Side-chain swaps in an antibody Fv against a Uup C-terminal domain protein

The binder covers a surface made of a proline-rich loop near the target's N-terminus and an adjoining helical face, where acidic side chains lie among hydrophobic ones. The target is an ABC transporter Uup C-terminal domain-containing protein from Chloroflexota, and the binder is an antibody Fv.

Target sequence: MKRRTRPDPEPPVPEPLPDLPSNPAERAQAYQQTVLQYEALDQQIDALLQSSGGRTEDLSDEAFVRYRELADLRDLTYNRMKALERGLFDEV

Starting design: VH: EVQLVESGGGLVQPGGSLRLSCAASGFSFSFFYIHWVRQAPGKGLEWVASIHDFVNVKYYADSVKGRFTISADTSKNTAYLQMNSLRAEDTAVYYCARKGVTDDGTYLVYWGQGTLVTVSS VL: DIQMTQSPSSLSASVGDRVTITCRASQSIRSVLAWYQQKPGKAPKLLIYSASTLESGVPSRFSGSRSGTDFTLTISSLQPEDFATYYCQQYMTTPMLTFGQGTKVEIK

The predicted pose of the binder on its target:
């Protein structure tokens, strides 16, 4: 077994997502807002990485925690976006 | 001006329930983690729970998991902490708190004044 | 879980003294540590973040440093308004947070 450098603590595991809006207009509105939030998070991550030359290992300690928070939020937002998208096309 | 105001504290018997509110003003609640931090009399600070309303994620300390539920009402710009199966060790002042502006990291800049919860026979 | 161990739990000091408070993390948190000041009946107030960066409006007599998992808050010349309880807090596992037990600084 390879001896490892003490790694950074693992981020917490969130609770499962609740039920999505069932009203089609509310679901479509939620989808649009979620896409906009995803794009905003992605832009913030890109800006953060550009300030460090594009490498996460070059981030300051504070920027590293900020990056992890943004990446987690982007992943959660992506999952919500895909769940909303499926619901929109699954309704008859 | 960013403000957080806690309410809903009081005296309750062991095994009872109480709901705390954290009313926010001066900012849109949904785009920040809101944290609950408690402090037992004469003791230190203890993180309790956190919520991010927009992405609808929730986190709990092990000491309260399964008994406390954090939630939010976006239309009222308010977070809630539903506390069930209360125990004597839950006696504390409960604060809600928020980090600074989005680029500052996750340390807590804004705190409410706190609301006292007493769990006693 | 990350545990934060603060020492001492209390200390007595006179105005003008140099005061040092130590906080040790049970595992690496890099420099991702904040210091808070709390006076009786009040909410905590942020003093330092990123181990050594002063929050806006915090007097320069406060400073923070890090050596590995050991963090230090220093008050270079204690003032009457500095008698309070001080807490360290890690935010490496944000949004899960961990506070030290606190250090009460009392008048001698």

All structures here are computer models, and the effects on binding are predicted from them, not measured. Binder residues carry the label VH or VL, and residues without one belong to the target. Numbering runs sequentially along each chain and follows no antibody scheme.

Step 1 is VH Asn56Ile, in CDR-H2, where the asparagine rests against Pro18 of the target. With this swap, predicted affinity climbs above that of the starting design. The isoleucine meets the same proline, and a nonpolar side chain probably suits that ring better than an amide does. The swap is carried forward.

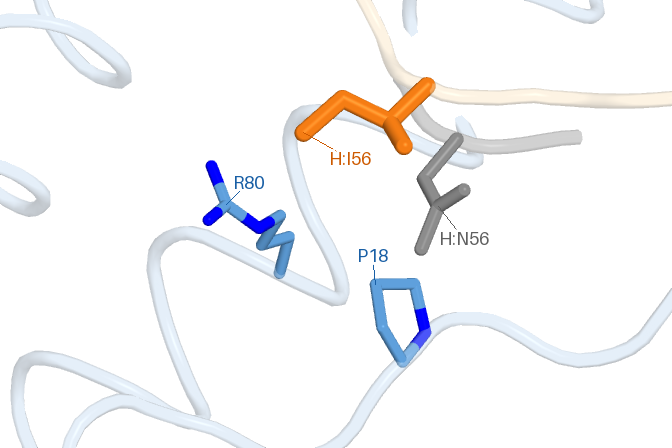
VH Asn56Ile near target Pro18 and Arg80, with the old side chain in gray, the new one in orange and target residues in blue. In every panel, a dashed line is a polar contact in that particular model; the discussion ignores those that don't recur across predictions.

Step 2 is VL Met92Tyr, in CDR-L3. The methionine touches Asp8 and Pro9 in the target's loop and Phe64 on the helical face, and has a backbone hydrogen bond to Arg68. The predicted change in binding is a large decrease from the best design so far. The variant cannot be placed reliably on the target, so its contacts are unknown. A rigid ring may fit poorly where a flexible chain lies between loop and helix, and the methionine stays.

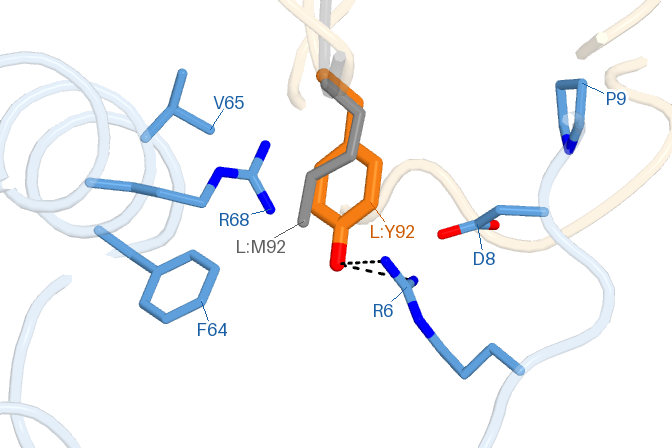
VL Met92Tyr with target Arg6, Asp8, Pro9, Phe64, Val65 and Arg68.

Step 3 is VH Lys58Leu, in CDR-H2. The lysine lies against Glu15, and their backbones are hydrogen-bonded. Predicted binding under this swap is roughly preserved. Leucine keeps the backbone bond but gives up the packing against Glu15. Elsewhere, VH Phe54 reaches Ala40 and VH Ile56 leaves Pro18. The backbone bond may be what matters most here, and the swap is not kept.

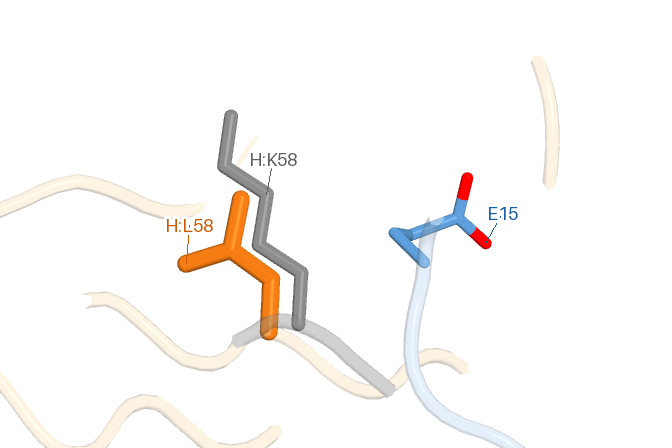
VH Lys58Leu beside target Glu15.

Step 4 is VL Thr93Tyr, at a CDR-L3 threonine that leans on Pro9. Relative to the best design so far, predicted affinity is sharply lowered. No dependable model of the complex emerges. One possibility is that the target's loop leaves too little room for a large aromatic ring, and the threonine is retained.

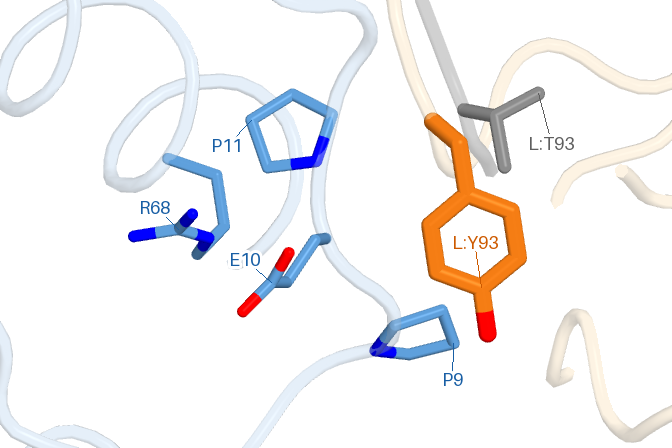
VL Thr93Tyr with target Pro9, Glu10, Pro11 and Arg68.

Step 5 is VH Lys58Gln, replacing the lysine that touches Glu15 and pairs with its backbone. With glutamine introduced, computed affinity holds about steady. As with leucine, the backbone bond survives and the packing goes, which suggests that the positive charge adds little despite its acidic neighbour. The best design so far keeps its lysine.

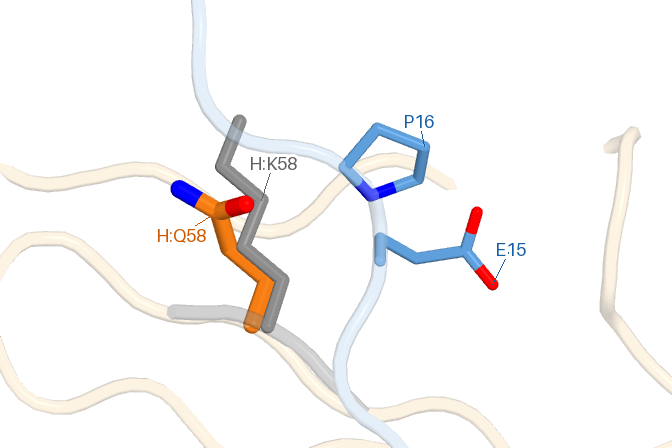
VH Lys58Gln beside target Glu15 and Pro16.

Step 6 is VL Thr94Ser, in CDR-L3, where the threonine only grazes Pro11, Pro12, Val65 and Glu69. When this swap is made, predicted affinity climbs. The serine sits against Glu69 and hydrogen-bonds to it, perhaps because losing a methyl group lets the hydroxyl approach the carboxylate.

The rest of the interface shifts too, which may contribute. VH Phe54 gains Ala40, VH Val57 gains Leu73, and VH Lys99 is no longer close to the like charge of Arg66. Meanwhile VH Ile56 loses Pro18, and VL Met92 loses its backbone bond to Arg68. The best design so far is now VH Asn56Ile + VL Thr94Ser.

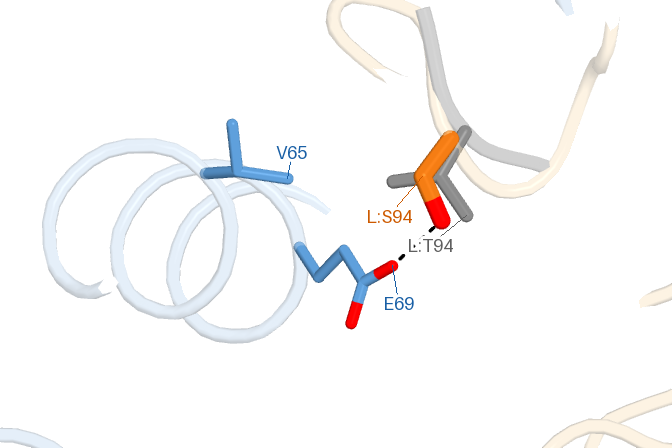
VL Thr94Ser with target Val65 and Glu69.

Step 7 makes VL Met92Tyr in this updated design, where the methionine touches Asp8, Pro9, Phe64 and Arg68. The computed effect on binding is a large decrease. Again the variant has no trustworthy placement, so the nearby serine does not appear to make room for a ring. The swap is dropped.

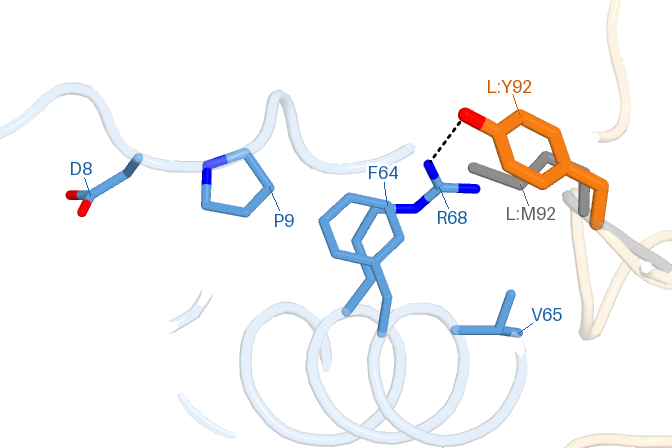
VL Met92Tyr with target Asp8, Pro9, Phe64, Val65 and Arg68.

Step 8 is VH Tyr59Asp, in CDR-H2, where the tyrosine lies along Pro12, Val13 and Pro14. Predicted binding under this swap is severely impaired, and the modelled complex is too uncertain to read. Aromatic rings stack well against prolines, so the likely cost is trading a broad surface for a short, charged group beside a nonpolar stretch. The tyrosine stays.

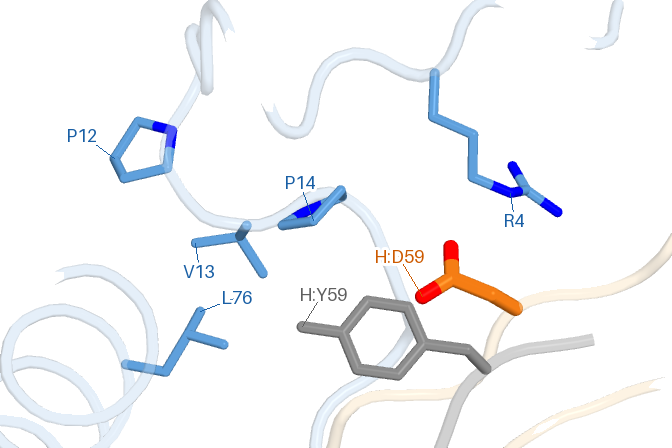
VH Tyr59Asp with target Arg4, Pro12, Val13, Pro14 and Leu76.

Step 9 is VL Arg30Lys, in CDR-L1. The arginine forms salt bridges with Asp8 and Asp61 and presses against Asp61 and Phe64. Compared with the best design so far, expected affinity is greatly lowered, and no clear binding arrangement is found. Positive charge alone seems insufficient. Arginine's broad, flat guanidinium group can plausibly link loop and helix in a way that lysine's amine cannot, and the arginine is kept.

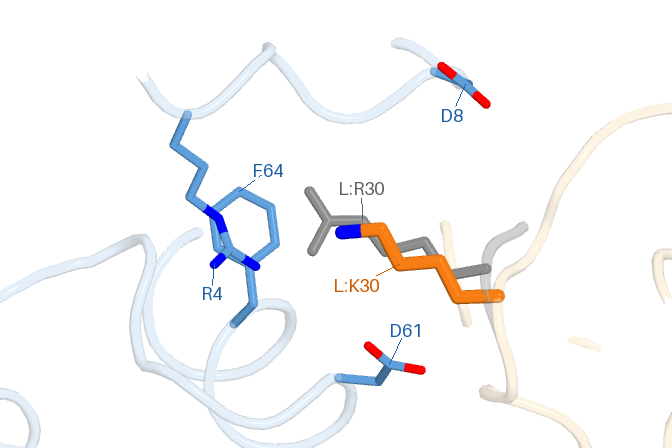
VL Arg30Lys with target Arg4, Asp8, Asp61 and Phe64.

Step 10 is VL Ser31Tyr, at a CDR-L1 serine that has both backbone and side-chain hydrogen bonds to Asp61. With tyrosine introduced, predicted affinity falls steeply. The new contacts cannot be assigned with confidence, but a hydroxyl at the far end of a ring probably cannot reproduce the serine's short-range bond. The swap is discarded.

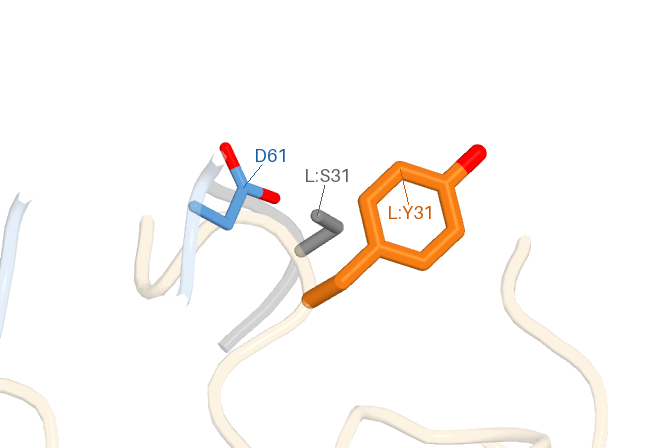
VL Ser31Tyr beside target Asp61.

Step 11 is VL Ser31Thr, at the same serine bonded to Asp61. Where this swap is made, modelled affinity is essentially preserved. Threonine keeps the bonds to Asp61, presumably because its hydroxyl sits just as close to the backbone. VH Gly105 in CDR-H3 adds a backbone hydrogen bond to Glu62 without evident benefit, and the serine remains.

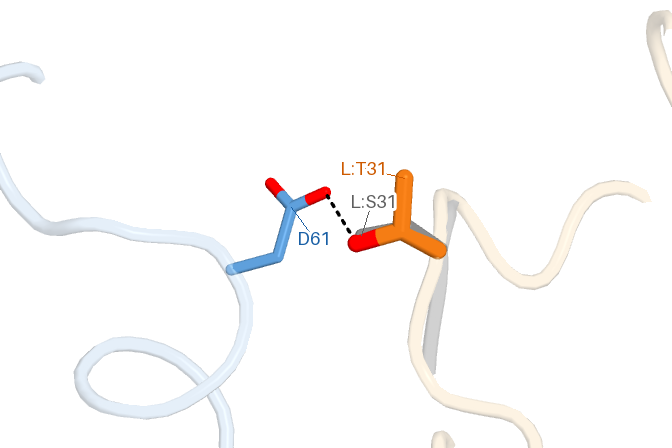
VL Ser31Thr beside target Asp61.

Step 12 is VL Met92Val, replacing the methionine that lies among Asp8, Pro9, Phe64 and Arg68. The predicted change in binding is a large decrease. Valine packs against Pro9 alone and has a backbone bond to Arg68. Hydrogen bonds appear from VH Gly105 to Glu62 and from VH Thr106 to Glu69, while VH Lys58 loses its packing with Glu15. The short, branched side chain probably cannot span loop and helix. Taken with the tyrosine results, this points to a need for both length and flexibility, and the methionine stays.

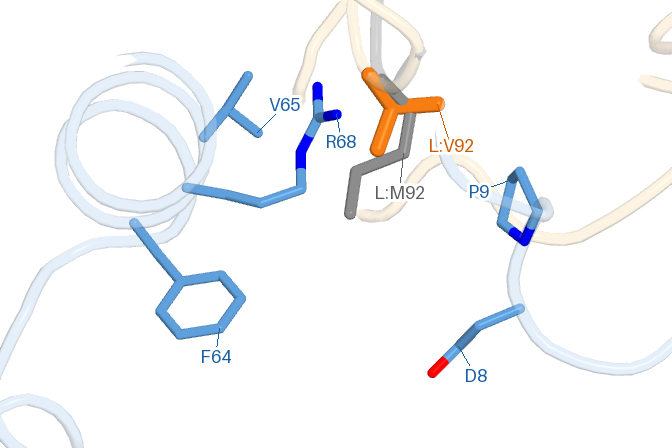
VL Met92Val with target Asp8, Pro9, Phe64, Val65 and Arg68.

Step 13 is VL Met96Phe, at a CDR-L3 methionine in contact with Pro12. Binding under this swap is predicted to be strongly impaired. Phenylalanine still touches Pro12, so the local contact does not explain the loss. Farther away, VH Val57 loses Leu76, VH Lys58 stops packing against Glu15, and VL Arg30 comes up against the like-charged Arg4. The stiff ring may shift how the Fv sits on the target, and the swap is not kept.

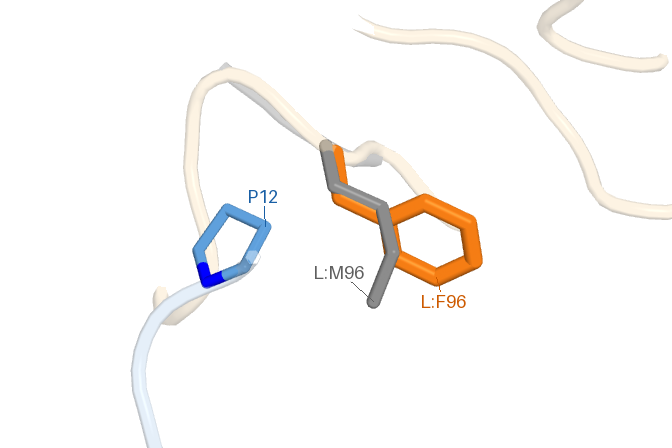
VL Met96Phe beside target Pro12.

Step 14 is VH His52Tyr, in CDR-H2, where the histidine rests on Leu73 of the helical face. Relative to the best design so far, predicted affinity is raised. Tyrosine touches the same leucine, while VH Val55 loses its contact with it, so the contacts give no clear explanation. A larger aromatic ring may simply cover the leucine better. The swap is carried forward.

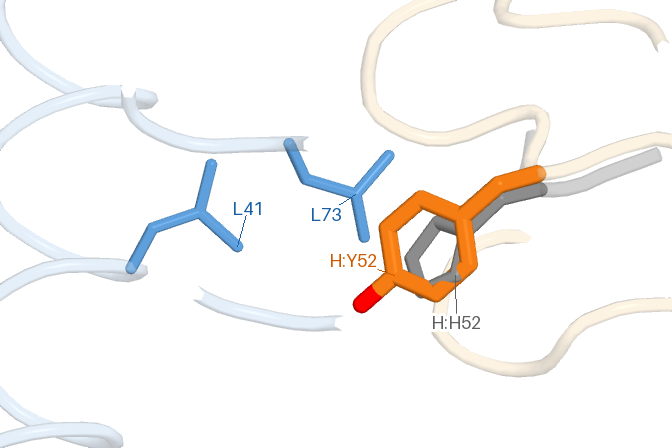
VH His52Tyr with target Leu41 and Leu73.

Step 15 is VL Ser94Arg, replacing the serine that touches and hydrogen-bonds to Glu69. With arginine introduced, computed affinity falls sharply, and the complex cannot be modelled with any certainty. Arginine could in principle pair with the glutamate, but this position appears to be tight, as the preference for serine over threonine also suggests. The serine stays.

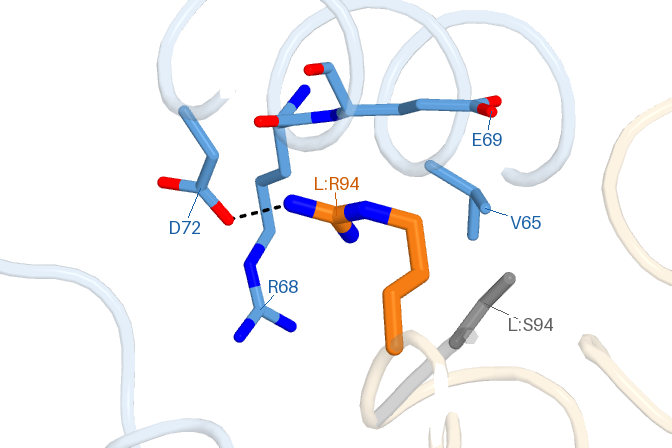
VL Ser94Arg with target Val65, Arg68, Glu69 and Asp72.

Step 16 makes VL Ser31Tyr in the design that now carries VH Tyr52, where the serine still has its backbone and side-chain bonds to Asp61. When the swap is made, predicted affinity drops a long way. This time the contacts can be read: tyrosine keeps the backbone bond and lies against Asp61, but the side-chain bond is gone. Since threonine keeps that bond and is tolerated, its loss is a likely cause, perhaps along with the added bulk. The serine is retained.

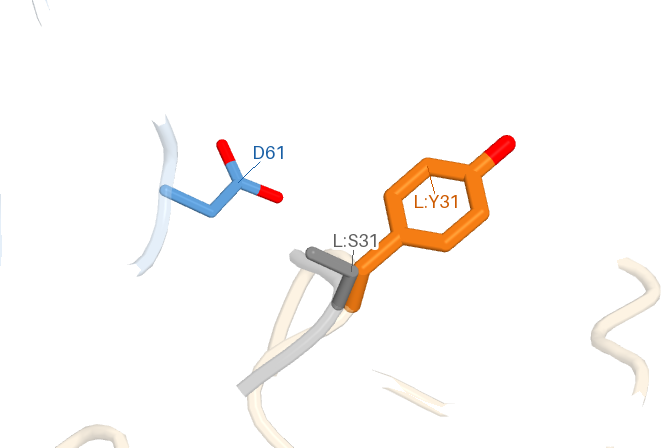
VL Ser31Tyr next to target Asp61.

Step 17 is VH Phe54Leu, in CDR-H2. The phenylalanine touches Gln37 and Ala40 and has a backbone hydrogen bond to Gln37. Predicted binding under this swap is about the same. Leucine keeps the Gln37 contacts and trades Ala40 for Leu41, while VL Met92 regains its backbone bond to Arg68. One hydrophobic contact seems to stand in for another, and the swap is not adopted.

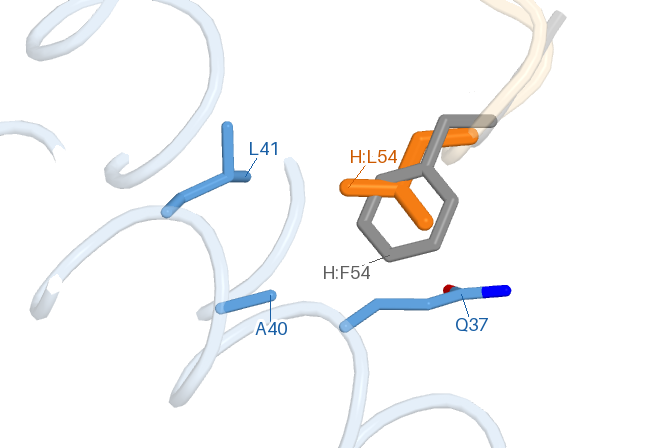
VH Phe54Leu with target Gln37, Ala40 and Leu41.

The best design overall is VH His52Tyr + VH Asn56Ile + VL Thr94Ser. It is predicted to bind far better than the starting design, and its interface is modelled with moderate confidence.

Final design: VH: EVQLVESGGGLVQPGGSLRLSCAASGFSFSFFYIHWVRQAPGKGLEWVASIYDFVIVKYYADSVKGRFTISADTSKNTAYLQMNSLRAEDTAVYYCARKGVTDDGTYLVYWGQGTLVTVSS VL: DIQMTQSPSSLSASVGDRVTITCRASQSIRSVLAWYQQKPGKAPKLLIYSASTLESGVPSRFSGSRSGTDFTLTISSLQPEDFATYYCQQYMTSPMLTFGQGTKVEIK

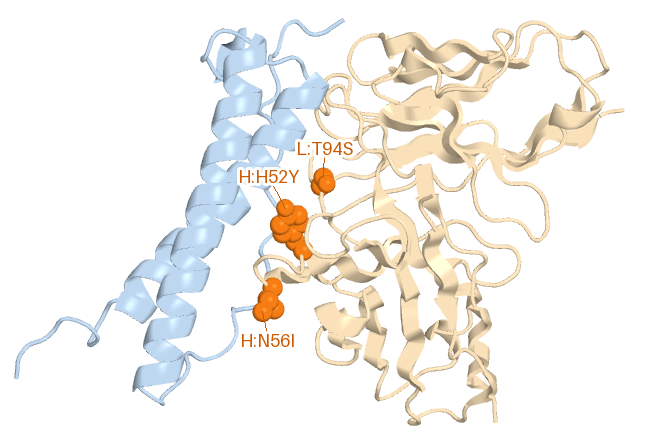
The whole final complex, with the target in pale blue, the binder in pale orange and the side chains that differ from the start as orange spheres.

Against this target, the predictions favor a binder that holds the proline-rich loop and the helical face together. In VL, that means arginine at position 30 to bridge Asp8 and Asp61, and a long, flexible methionine at 92 between Pro9 and Phe64. The acidic residues on the helix are best met by small hydroxyl side chains, with serine or threonine at VL 31 for Asp61 and serine at VL 94 for Glu69.

In VH, the predictions favor tyrosine at 59 along Pro12 to Pro14 and tyrosine at 52 over Leu73. Isoleucine is preferred to asparagine at VH 56, although its Pro18 contact does not persist in the final model. There is more freedom at VH 54, which accepts phenylalanine or leucine, and at VH 58, where lysine, leucine and glutamine all keep the backbone bond to Glu15.

The swaps predicted to harm binding are aromatic rings at VL 31, 92, 93 and 96, arginine at VL 94, aspartate at VH 59, and shorter substitutes at the positions that span loop and helix, even ones as similar as lysine at VL 30 or valine at VL 92.